Tuning an antibody Fv against a bacterial DUF6471 protein

The surface this antibody covers is made of two helical stretches of a bacterial DUF6471 domain-containing protein and the loop residues that follow each. It mixes hydrophobic side chains with charged glutamate and lysine.

Target sequence: MSQDWERKVKGMLKAELKRRDVTYQQLAEKLAVIGVSETPENIANKISRGRFSAVFLVQCLEVIGVTNVRLD

Starting Fv: VH: EVKLVESGEGLVKPGGSLKLSCAASGFTFSTYAMSWVRQTPEKRLDWVAYILLSPSITYYADTVKGRFTISRDNARNTLYLQMSSLKSEDTAMYYCTRLDLTRTSGLLDVWGTGTTVTVSS VL: DIVMTQSQKFMSTSVGDRVSVTCKASQNVGSMLAWYQQKSGQSPKVVIYSASNRYSGVPDRFTGSGSGTDFTLTISNVQSEDLAEYFCHQYSGVPQTFGGGTKLEIK

Co-folded model of the target and the binder:
Amino acid sequence: MSQDWERKVKGMLKAELKRRDVTYQQLAEKLAVIGVSETPENIANKISRGRFSAVFLVQCLEVIGVTNVRLD
Amino acid sequence: EVKLVESGEGLVKPGGSLKLSCAASGFTFSTYAMSWVRQTPEKRLDWVAYILLSPSITYYADTVKGRFTISRDNARNTLYLQMSSLKSEDTAMYYCTRLDLTRTSGLLDVWGTGTTVTVSS
Amino acid sequence: DIVMTQSQKFMSTSVGDRVSVTCKASQNVGSMLAWYQQKSGQSPKVVIYSASNRYSGVPDRFTGSGSGTDFTLTISNVQSEDLAEYFCHQYSGVPQTFGGGTKLEIK
């Protein structure tokens, strides 16, 4: 089901944010440094749905310092 | 001790080329974004370029776009700036800087000692 | 681009005095504002980040204040070693931009 995949992607990003103690406000600030304009509210909505683009995912991982992602 | 040391200073004629290097030590280079900032003879500080953790993702000031290339070698802890089509207004002290995305969301928290580029006919 | 304006190019003061250096942004930068100190022949060093946080090792006589567009660096009980040029810097987006600098002279 697509909901199971959406939960997996959501969980992956949220886990990395939690591991690094990054709030959605801080994530918005970091994204702005690389020219990506997002409000904390819009970030929360995108993550909650788990339907954000692969580009958005990579941008988020980049600005929080994640260099490797494991799918297992 | 976190340390950045630039090299490659030179006196070049307009239209010339020069490559700057920056040796990084005392931190995990591959996990930081890096930047070049220059200071003109009038002491104005101008941002030049960023390079992200992903070496293929780069940003340039409009004044250098198409003429300068920022690159990094994570295995050698080295940042580079390849400059071409140099103009007199590129004359400056060039600083290698560390961009701290994780703790301060973008502060240029460490600056090198600087290296001088002079473009003069 | 966000223009950072330091209206005072030079300021003169005496040891023990209190001096304030101002910086105005052309757009709201929130608290994403730093102050740098540059002594003659040296590279810039961070004094204040996030508008009001003192960087490690900076004396408590240095205080940052403001948010949005109007920012102030205040040096109380000025010392002779505070002779330097001071730059504000916004890092709220791309490109990052700097003020023109304020040179502090000690009488």
């Amino acid at each position: 089901m697509s909901q199971d995949w959406e939960r997996k992607v959501k969980g992956m990003l949220k886990a990395e944010l939690k591991r690094r103690d990054v709030t959605y406000q801080q994530l918005a600030e970091k994204l702005a440094v690389i020219g990506v304009s997002e409000t904390p509210e819009n970030i929360a909505n995108k993550i909650s749905r788990g339907r954000f683009s692969a580009v958005f995912l990579v941008q988020c991982l980049e600005v929080i310092g994640v260099t490797n992602v494991r799918l297992d | 001790e976190v340390k950045l040391v630039e090299s490659g200073e030179g006196l070049v004629k307009p239209g010339g080329s020069l490559k700057l290097s920056c040796a990084a030590s005392g931190f995990t280079f591959s996990t930081y974004a890096m930047s070049w900032v220059r200071q003109t003879p009038e002491k104005r500080l101008d941002w030049v370029a960023y390079i992200l953790l992903s070496p293929s993702i780069t940003y340039y000031a409009d004044t250098v776009k198409g003429r300068f290339t920022i690159s990094r070698d994570n295995a050698r802890n080295t940042l580079y700036l390849q400059m071409s089509s140099l103009k007199s207004e590129d004359t400056a002290m060039y600083y290698c800087t560390r961009l701290d995305l994780t703790r301060t969301s973008g502060l240029l928290d460490v600056w090198g000692t600087g290296t001088t580029v002079t473009v003069s006919s | 681009d966000i223009v950072m304006t330091q209206s005072q190019k030079f300021m003169s003061t005496s040891v023990g005095d209190r001096v304030s250096v101002t910086c105005k942004a052309s757009q709201n930068v929130g608290s994403m504002l730093a102050w740098y100190q540059q002594k003659s022949g040296q590279s810039p060093k961070v004094v204040i980040y996030s508008a009001s946080n003192r960087y490690s090792g900076v004396p408590d006589r240095f205080t940052g204040s403001g948010s949005g567009t109007d920012f102030t660096l205040t040096i109380s009980n000025v010392q002779s070693e505070d002779l330097a040029e001071y730059f504000c810097h916004q890092y709220s987006g791309v490109p990052q931009t700097f003020g023109g600098g304020t040179k502090l002279e000690i009488k």

Binder residues carry a VH or VL prefix, and numbering runs sequentially along each chain rather than by an antibody scheme. At the start, CDR-H2 meets target Ile34, Glu62 and Gly65, while CDR-H3 covers target Glu29, Lys30, Val33, Val63 and Ile64. VL touches target Glu29 and Ile34.

All structures and binding effects here are computed, not measured. Each round mutates the template, meaning the best design so far, and is judged against it.

1. What is the expected binding outcome of VH Leu53Pro? Probably unchanged binding, so the starting design remains the template. In CDR-H2, the leucine rests against target Gly65 and hydrogen-bonds through its backbone to target Glu62. Proline, which has no backbone NH, only grazes that glutamate, yet the lost contacts seem to cost little.

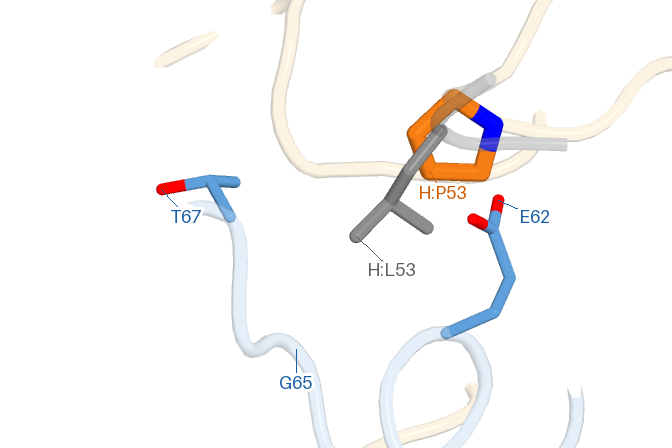
VH Leu53Pro, with the old side chain in gray, the new one in orange, and target Glu62, Gly65 and Thr67 in blue. Only one of the repeated predictions is pictured each time, with dashes for its possible hydrogen bonds; the text goes by what most predictions agree on, which may be fewer bonds.

2. Is there any binding benefit from VH Tyr59Leu? No predicted benefit, and no harm. This CDR-H2 tyrosine lies against target Ile34 and hydrogen-bonds to its backbone. Leucine keeps the packing without the bond, which suggests the bond is dispensable. The template stays.

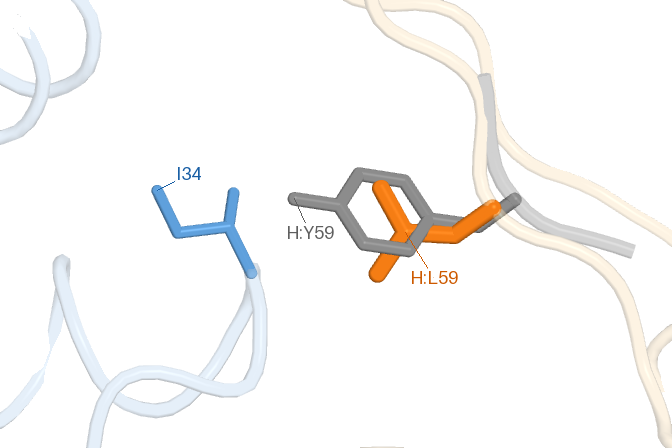
VH Tyr59Leu beside target Ile34.

3. What would you expect from VH Leu52Thr? Expect much weaker binding. This CDR-H2 leucine spans target Ile34 and Glu62, one from each helical stretch. With threonine, the Fv cannot be placed reliably on the target. A shorter, more polar side chain plausibly fails to fill that space.

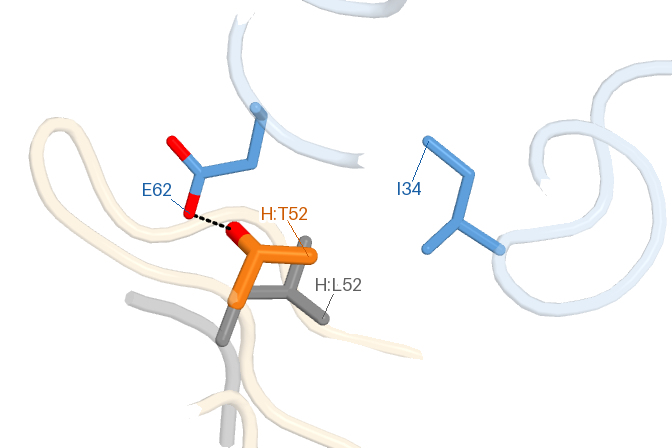
VH Leu52Thr with target Ile34 and Glu62.

4. What consequence does VH Gly106Pro have for binding? Essentially none is predicted, and it is not kept. The CDR-H3 glycine only brushes target Val33, whereas proline packs against both Val33 and Lys30. Target Lys30 gains a hydrogen bond with the VH Arg103 backbone but loses those with VH Thr102 and VH Ser105, so the changes may cancel.

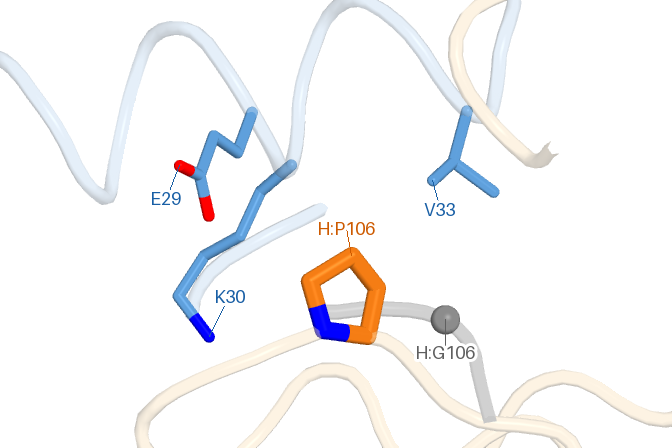
VH Gly106Pro near target Glu29, Lys30 and Val33.

5. Is binding preserved, improved or reduced following VH Leu53Arg? Improved, in the prediction. Arginine keeps leucine's contact with target Gly65, forms a salt bridge with target Glu62, and hydrogen-bonds to the target backbone at Glu62 and Val66. A long, positive side chain seems to suit this acidic helix end, even though VH Ser54 loses its backbone bond to the glutamate. This becomes the template.

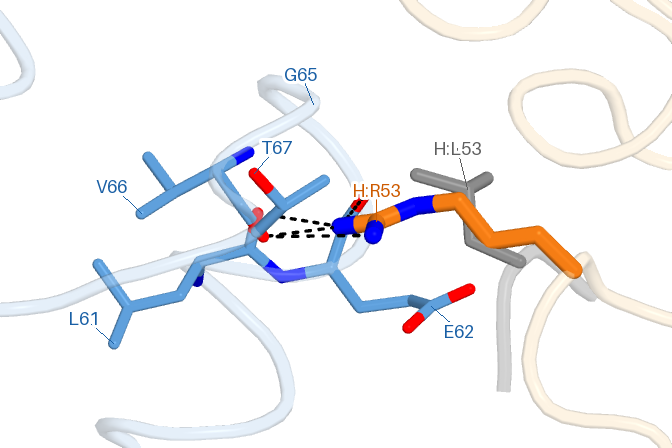
VH Leu53Arg with target Leu61, Glu62, Gly65 and Val66.

6. Is binding worse or better with VH Leu99Ser? It is predicted to be far worse, and no dependable bound structure emerges. In the template this leucine only skims target Val33, so direct contact does not explain the loss. Its hydrophobic bulk may help hold CDR-H3 in shape.

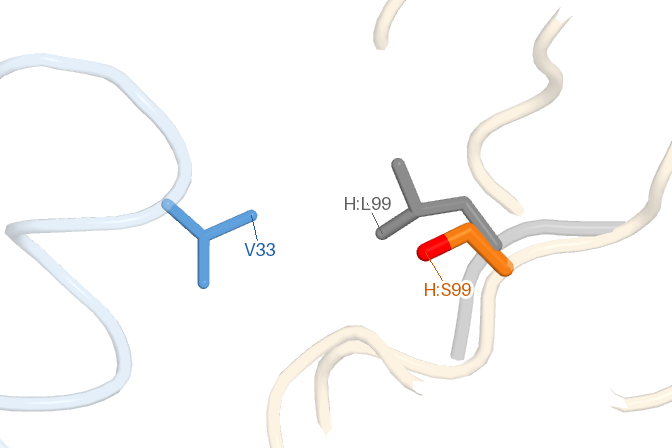
VH Leu99Ser near target Val33.

7. What is the expected outcome of VL Met32Val? Probably diminished binding. Both side chains reach from CDR-L1 to target Glu29, and VH Ser105 even regains a contact with that glutamate. The contacts give no clear reason, though flexible methionine may fit better than short, branched valine.

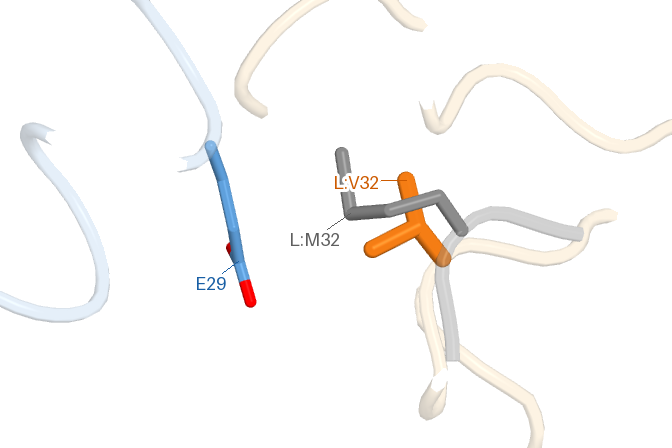
VL Met32Val beside target Glu29.

8. Any binding benefit from VH Tyr50Phe + VH Arg103Lys? Yes, a predicted benefit, and both enter the template. In CDR-H2, tyrosine packs against target Val33 and bonds to its backbone, while phenylalanine, lacking the hydroxyl, sits lightly by target Val33 and Ile34. In CDR-H3, arginine and lysine alike hardly reach target Lys30. These contacts do not account for the gain, and neither mutation can be credited alone.

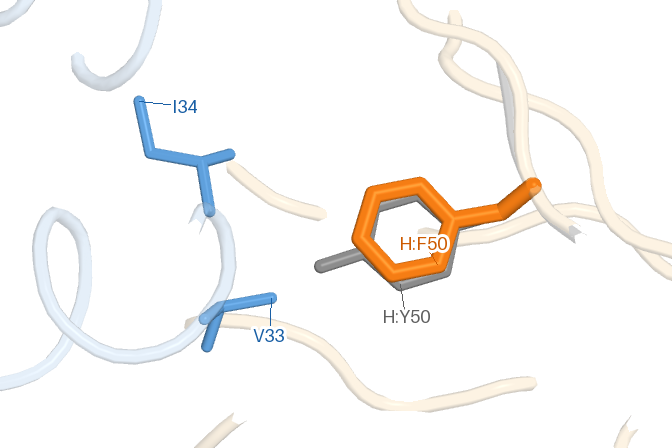
VH Tyr50Phe with target Val33 and Ile34.

9. What would you expect if VH Leu52Val + VL Ser92Thr were applied? Expect far weaker binding. Valine keeps leucine's contact with target Glu62 but loses target Ile34, as does VL Val94, and VH Ser54 stops bonding to the glutamate. In CDR-L3, serine and threonine both just graze target Ala32. Round 3 makes the shortened VH side chain the likelier cause, though the pair is not separated.

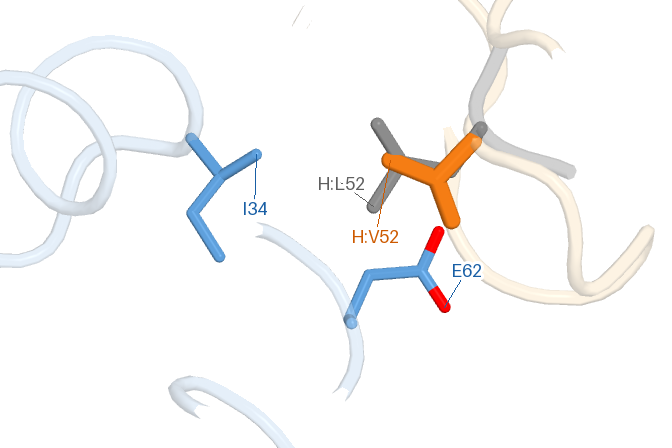
VH Leu52Val with target Ile34 and Glu62.

10. What does VH Arg53Tyr + VL Ser92Phe do to binding? Modelled binding becomes much weaker, with no trustworthy arrangement of the complex. Tyrosine cannot reproduce arginine's salt bridge to target Glu62, and the bonds to the nearby target backbone may go too. Phenylalanine could also crowd the spot where serine skirts target Ala32. Either mutation, or both, may be responsible.

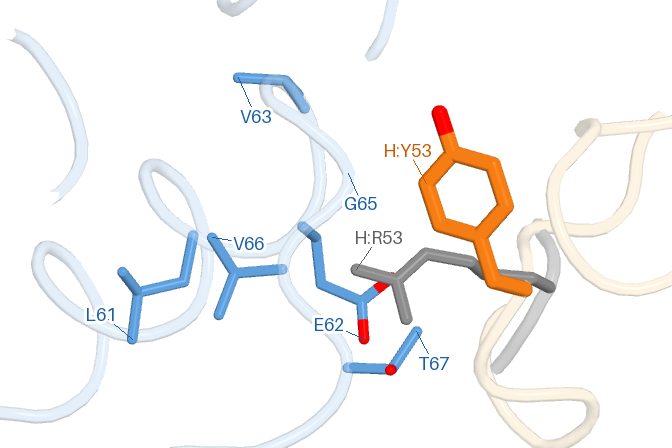
VH Arg53Tyr with target Leu61, Glu62, Gly65 and Val66.

11. Is binding preserved, improved or reduced following VL Tyr91Thr? It is predicted to improve, and threonine joins the template. This CDR-L3 position makes only glancing contact, with target Val33 before and with Ala32 as well afterwards. The smaller residue may instead let CDR-H3 settle. VH Leu101 now packs against target Lys30, the VH Thr104 backbone bonds to that lysine, and VH Ser105 trades its bond there for contact with target Glu29.

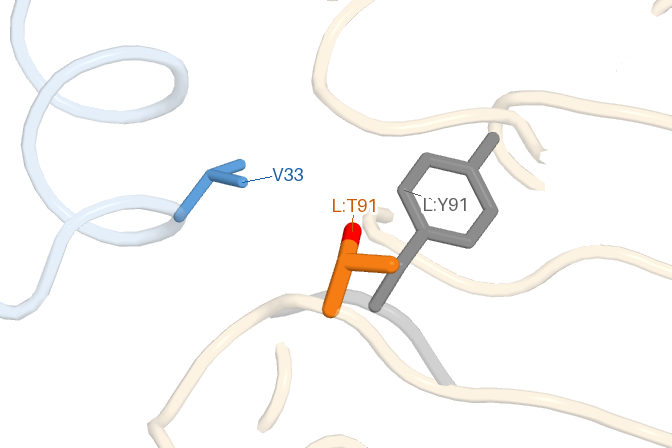
VL Tyr91Thr near target Val33.

12. Is binding worse or better with VH Ser54Pro? Far worse, as computed. The serine hydrogen-bonds to target Glu62, while proline has no donor and scarcely meets it. The missing bond is a likely cause, and the rigid ring may also strain CDR-H2.

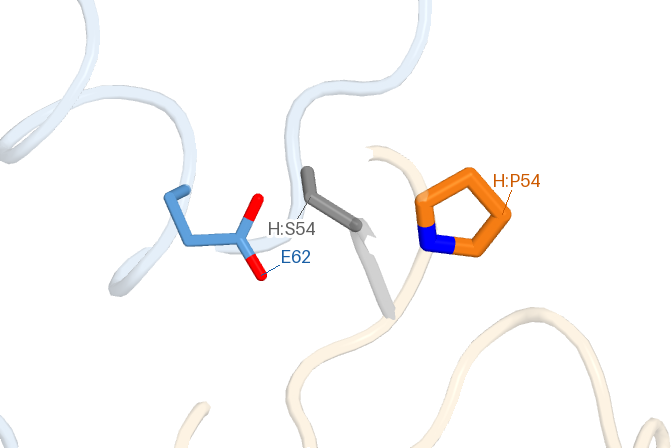
VH Ser54Pro beside target Glu62.

13. What is the expected binding outcome of VH Ser105Asp? Probably diminished binding. The CDR-H3 serine rests against target Glu29. Aspartate gains a salt bridge with target Lys30 but puts its negative charge close to the glutamate, and VH Leu101 loses its packing and backbone bond with the lysine. Those costs appear to outweigh the new ion pair.

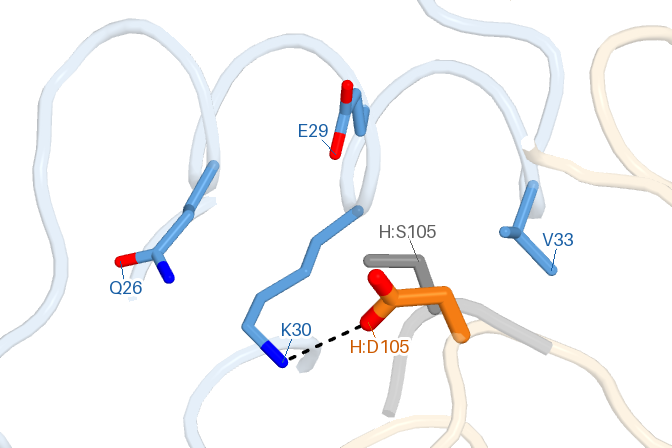
VH Ser105Asp with target Gln26, Glu29, Lys30 and Val33.

14. Any binding benefit from VL Met32Lys? None: it is a large predicted liability. Methionine now lies against target Glu29 and Ala32. Lysine keeps only the glutamate contact and, despite the opposite charge, forms no salt bridge. CDR-H3 also loses contacts with target Lys30 and Val63, while gaining one with Ile34. The site may shield lysine's charge from water without compensating for it.

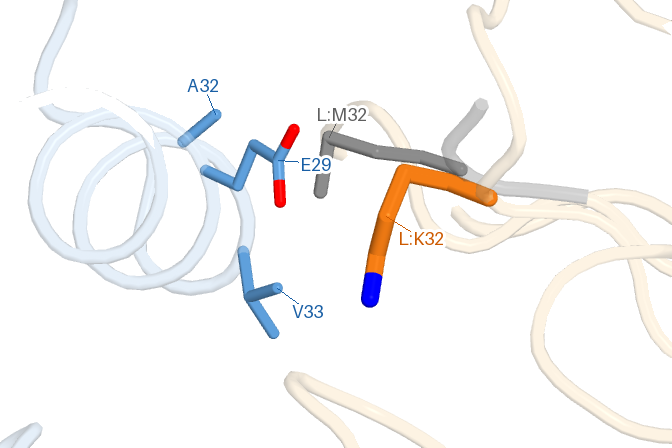
VL Met32Lys with target Glu29, Ala32 and Val33.

15. What would you expect from VH Leu99Asp? Expect weaker binding. Leucine's faint contact with target Val33 disappears, and VH Phe50 shifts from target Ile34 to Val33. As in round 6, a small polar replacement does poorly, which fits a supporting role for the leucine within the binder.

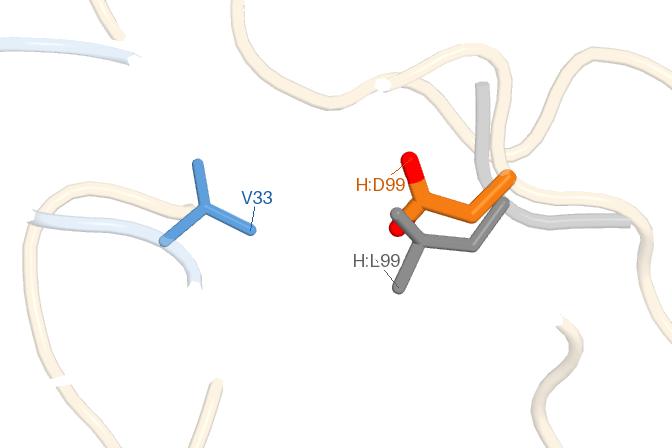
VH Leu99Asp near target Val33.

16. What consequence does VH Tyr59Met + VH Thr102Glu have? Predicted binding becomes weaker. Methionine keeps tyrosine's packing against target Ile34 but drops the hydrogen bond. In CDR-H3, glutamate retains threonine's contacts with target Lys30 and Ile64 and adds Gly65, yet VH Leu101 loses its packing against the lysine and VH Thr104 its bond to it. Since round 2 tolerates losing the tyrosine, the glutamate is a plausible but unproven cause.

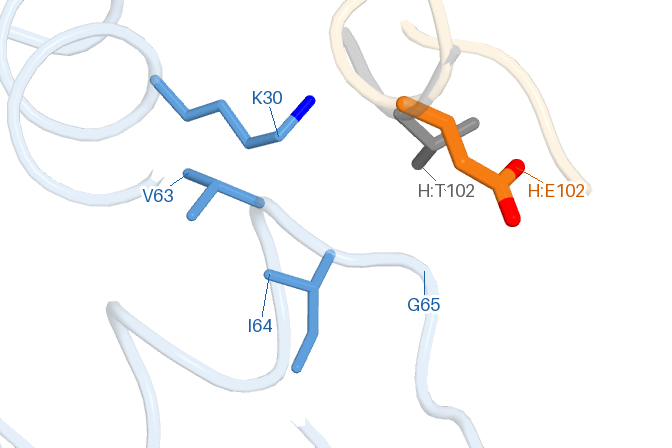
VH Thr102Glu with target Lys30, Val63, Ile64 and Gly65.

17. Is binding preserved, improved or reduced following VL Val94Trp? Reduced, by prediction. Where this CDR-L3 valine only skims the surface, tryptophan presses against target Val33, Ile34 and Gly35. Meanwhile VH Leu52 loses target Ile34, VH Arg53 its bond to target Leu61, and VH Ser54 its bond to target Glu62. The large ring seems to gain contact at the expense of CDR-H2.

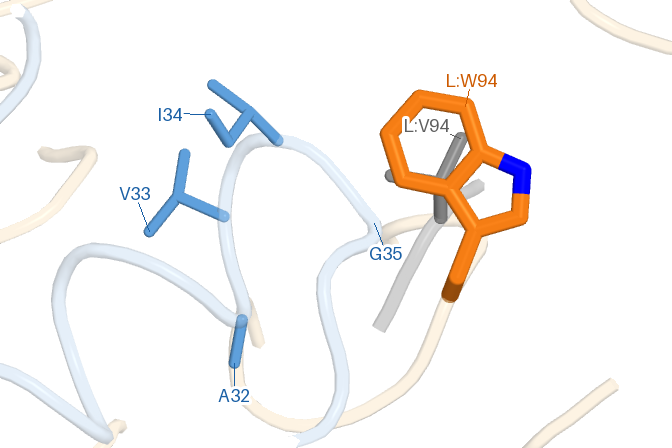
VL Val94Trp with target Ala32, Val33, Ile34 and Gly35.

The best design is the template from round 11, carrying VH Tyr50Phe + VH Leu53Arg + VH Arg103Lys + VL Tyr91Thr. It is predicted to bind far better than the starting Fv, and its interface is modelled with confidence.

Final Fv: VH: EVKLVESGEGLVKPGGSLKLSCAASGFTFSTYAMSWVRQTPEKRLDWVAFILRSPSITYYADTVKGRFTISRDNARNTLYLQMSSLKSEDTAMYYCTRLDLTKTSGLLDVWGTGTTVTVSS VL: DIVMTQSQKFMSTSVGDRVSVTCKASQNVGSMLAWYQQKSGQSPKVVIYSASNRYSGVPDRFTGSGSGTDFTLTISNVQSEDLAEYFCHQTSGVPQTFGGGTKLEIK

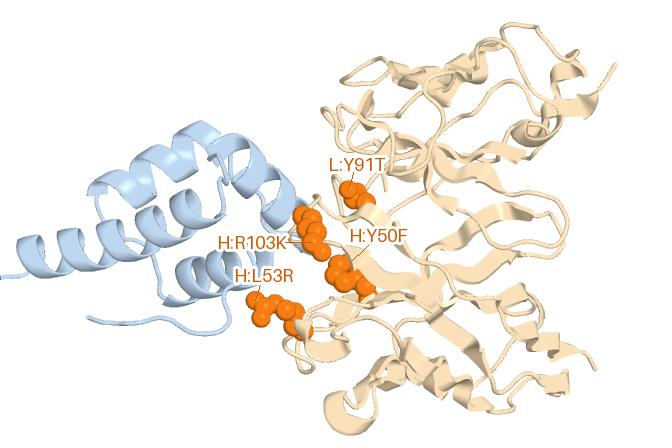
The final complex, with the target in pale blue, the binder in pale orange, and side chains that differ from the start as orange spheres.

So what does this target want? The predictions favor a CDR-H2 that grips both helical stretches. That means leucine at VH 52 to span target Ile34 and Glu62, arginine at VH 53 to pair with that glutamate and the surrounding backbone, and a small hydrogen-bond donor, serine, at VH 54. VH Phe50 and VH Tyr59 add packing around target Ile34, with leucine an acceptable substitute at VH 59.

In CDR-H3, they favor backbone hydrogen bonds to target Lys30 from VH 101, 102 and 104, with VH Leu101 covering target Val33 and Val63. Next to target Glu29, uncharged VH Ser105 and VL Met32 fare best. Positions with little direct contact matter too: leucine is preferred at VH 99, and threonine over tyrosine at VL 91.

The predictions argue against shortening VH 52, proline at VH 54, small polar residues at VH 99, aspartate at VH 105, lysine or valine at VL 32, and a bulky ring at VL 94. A new salt bridge or a larger contact can still be a net loss when neighboring loops give up contacts in return.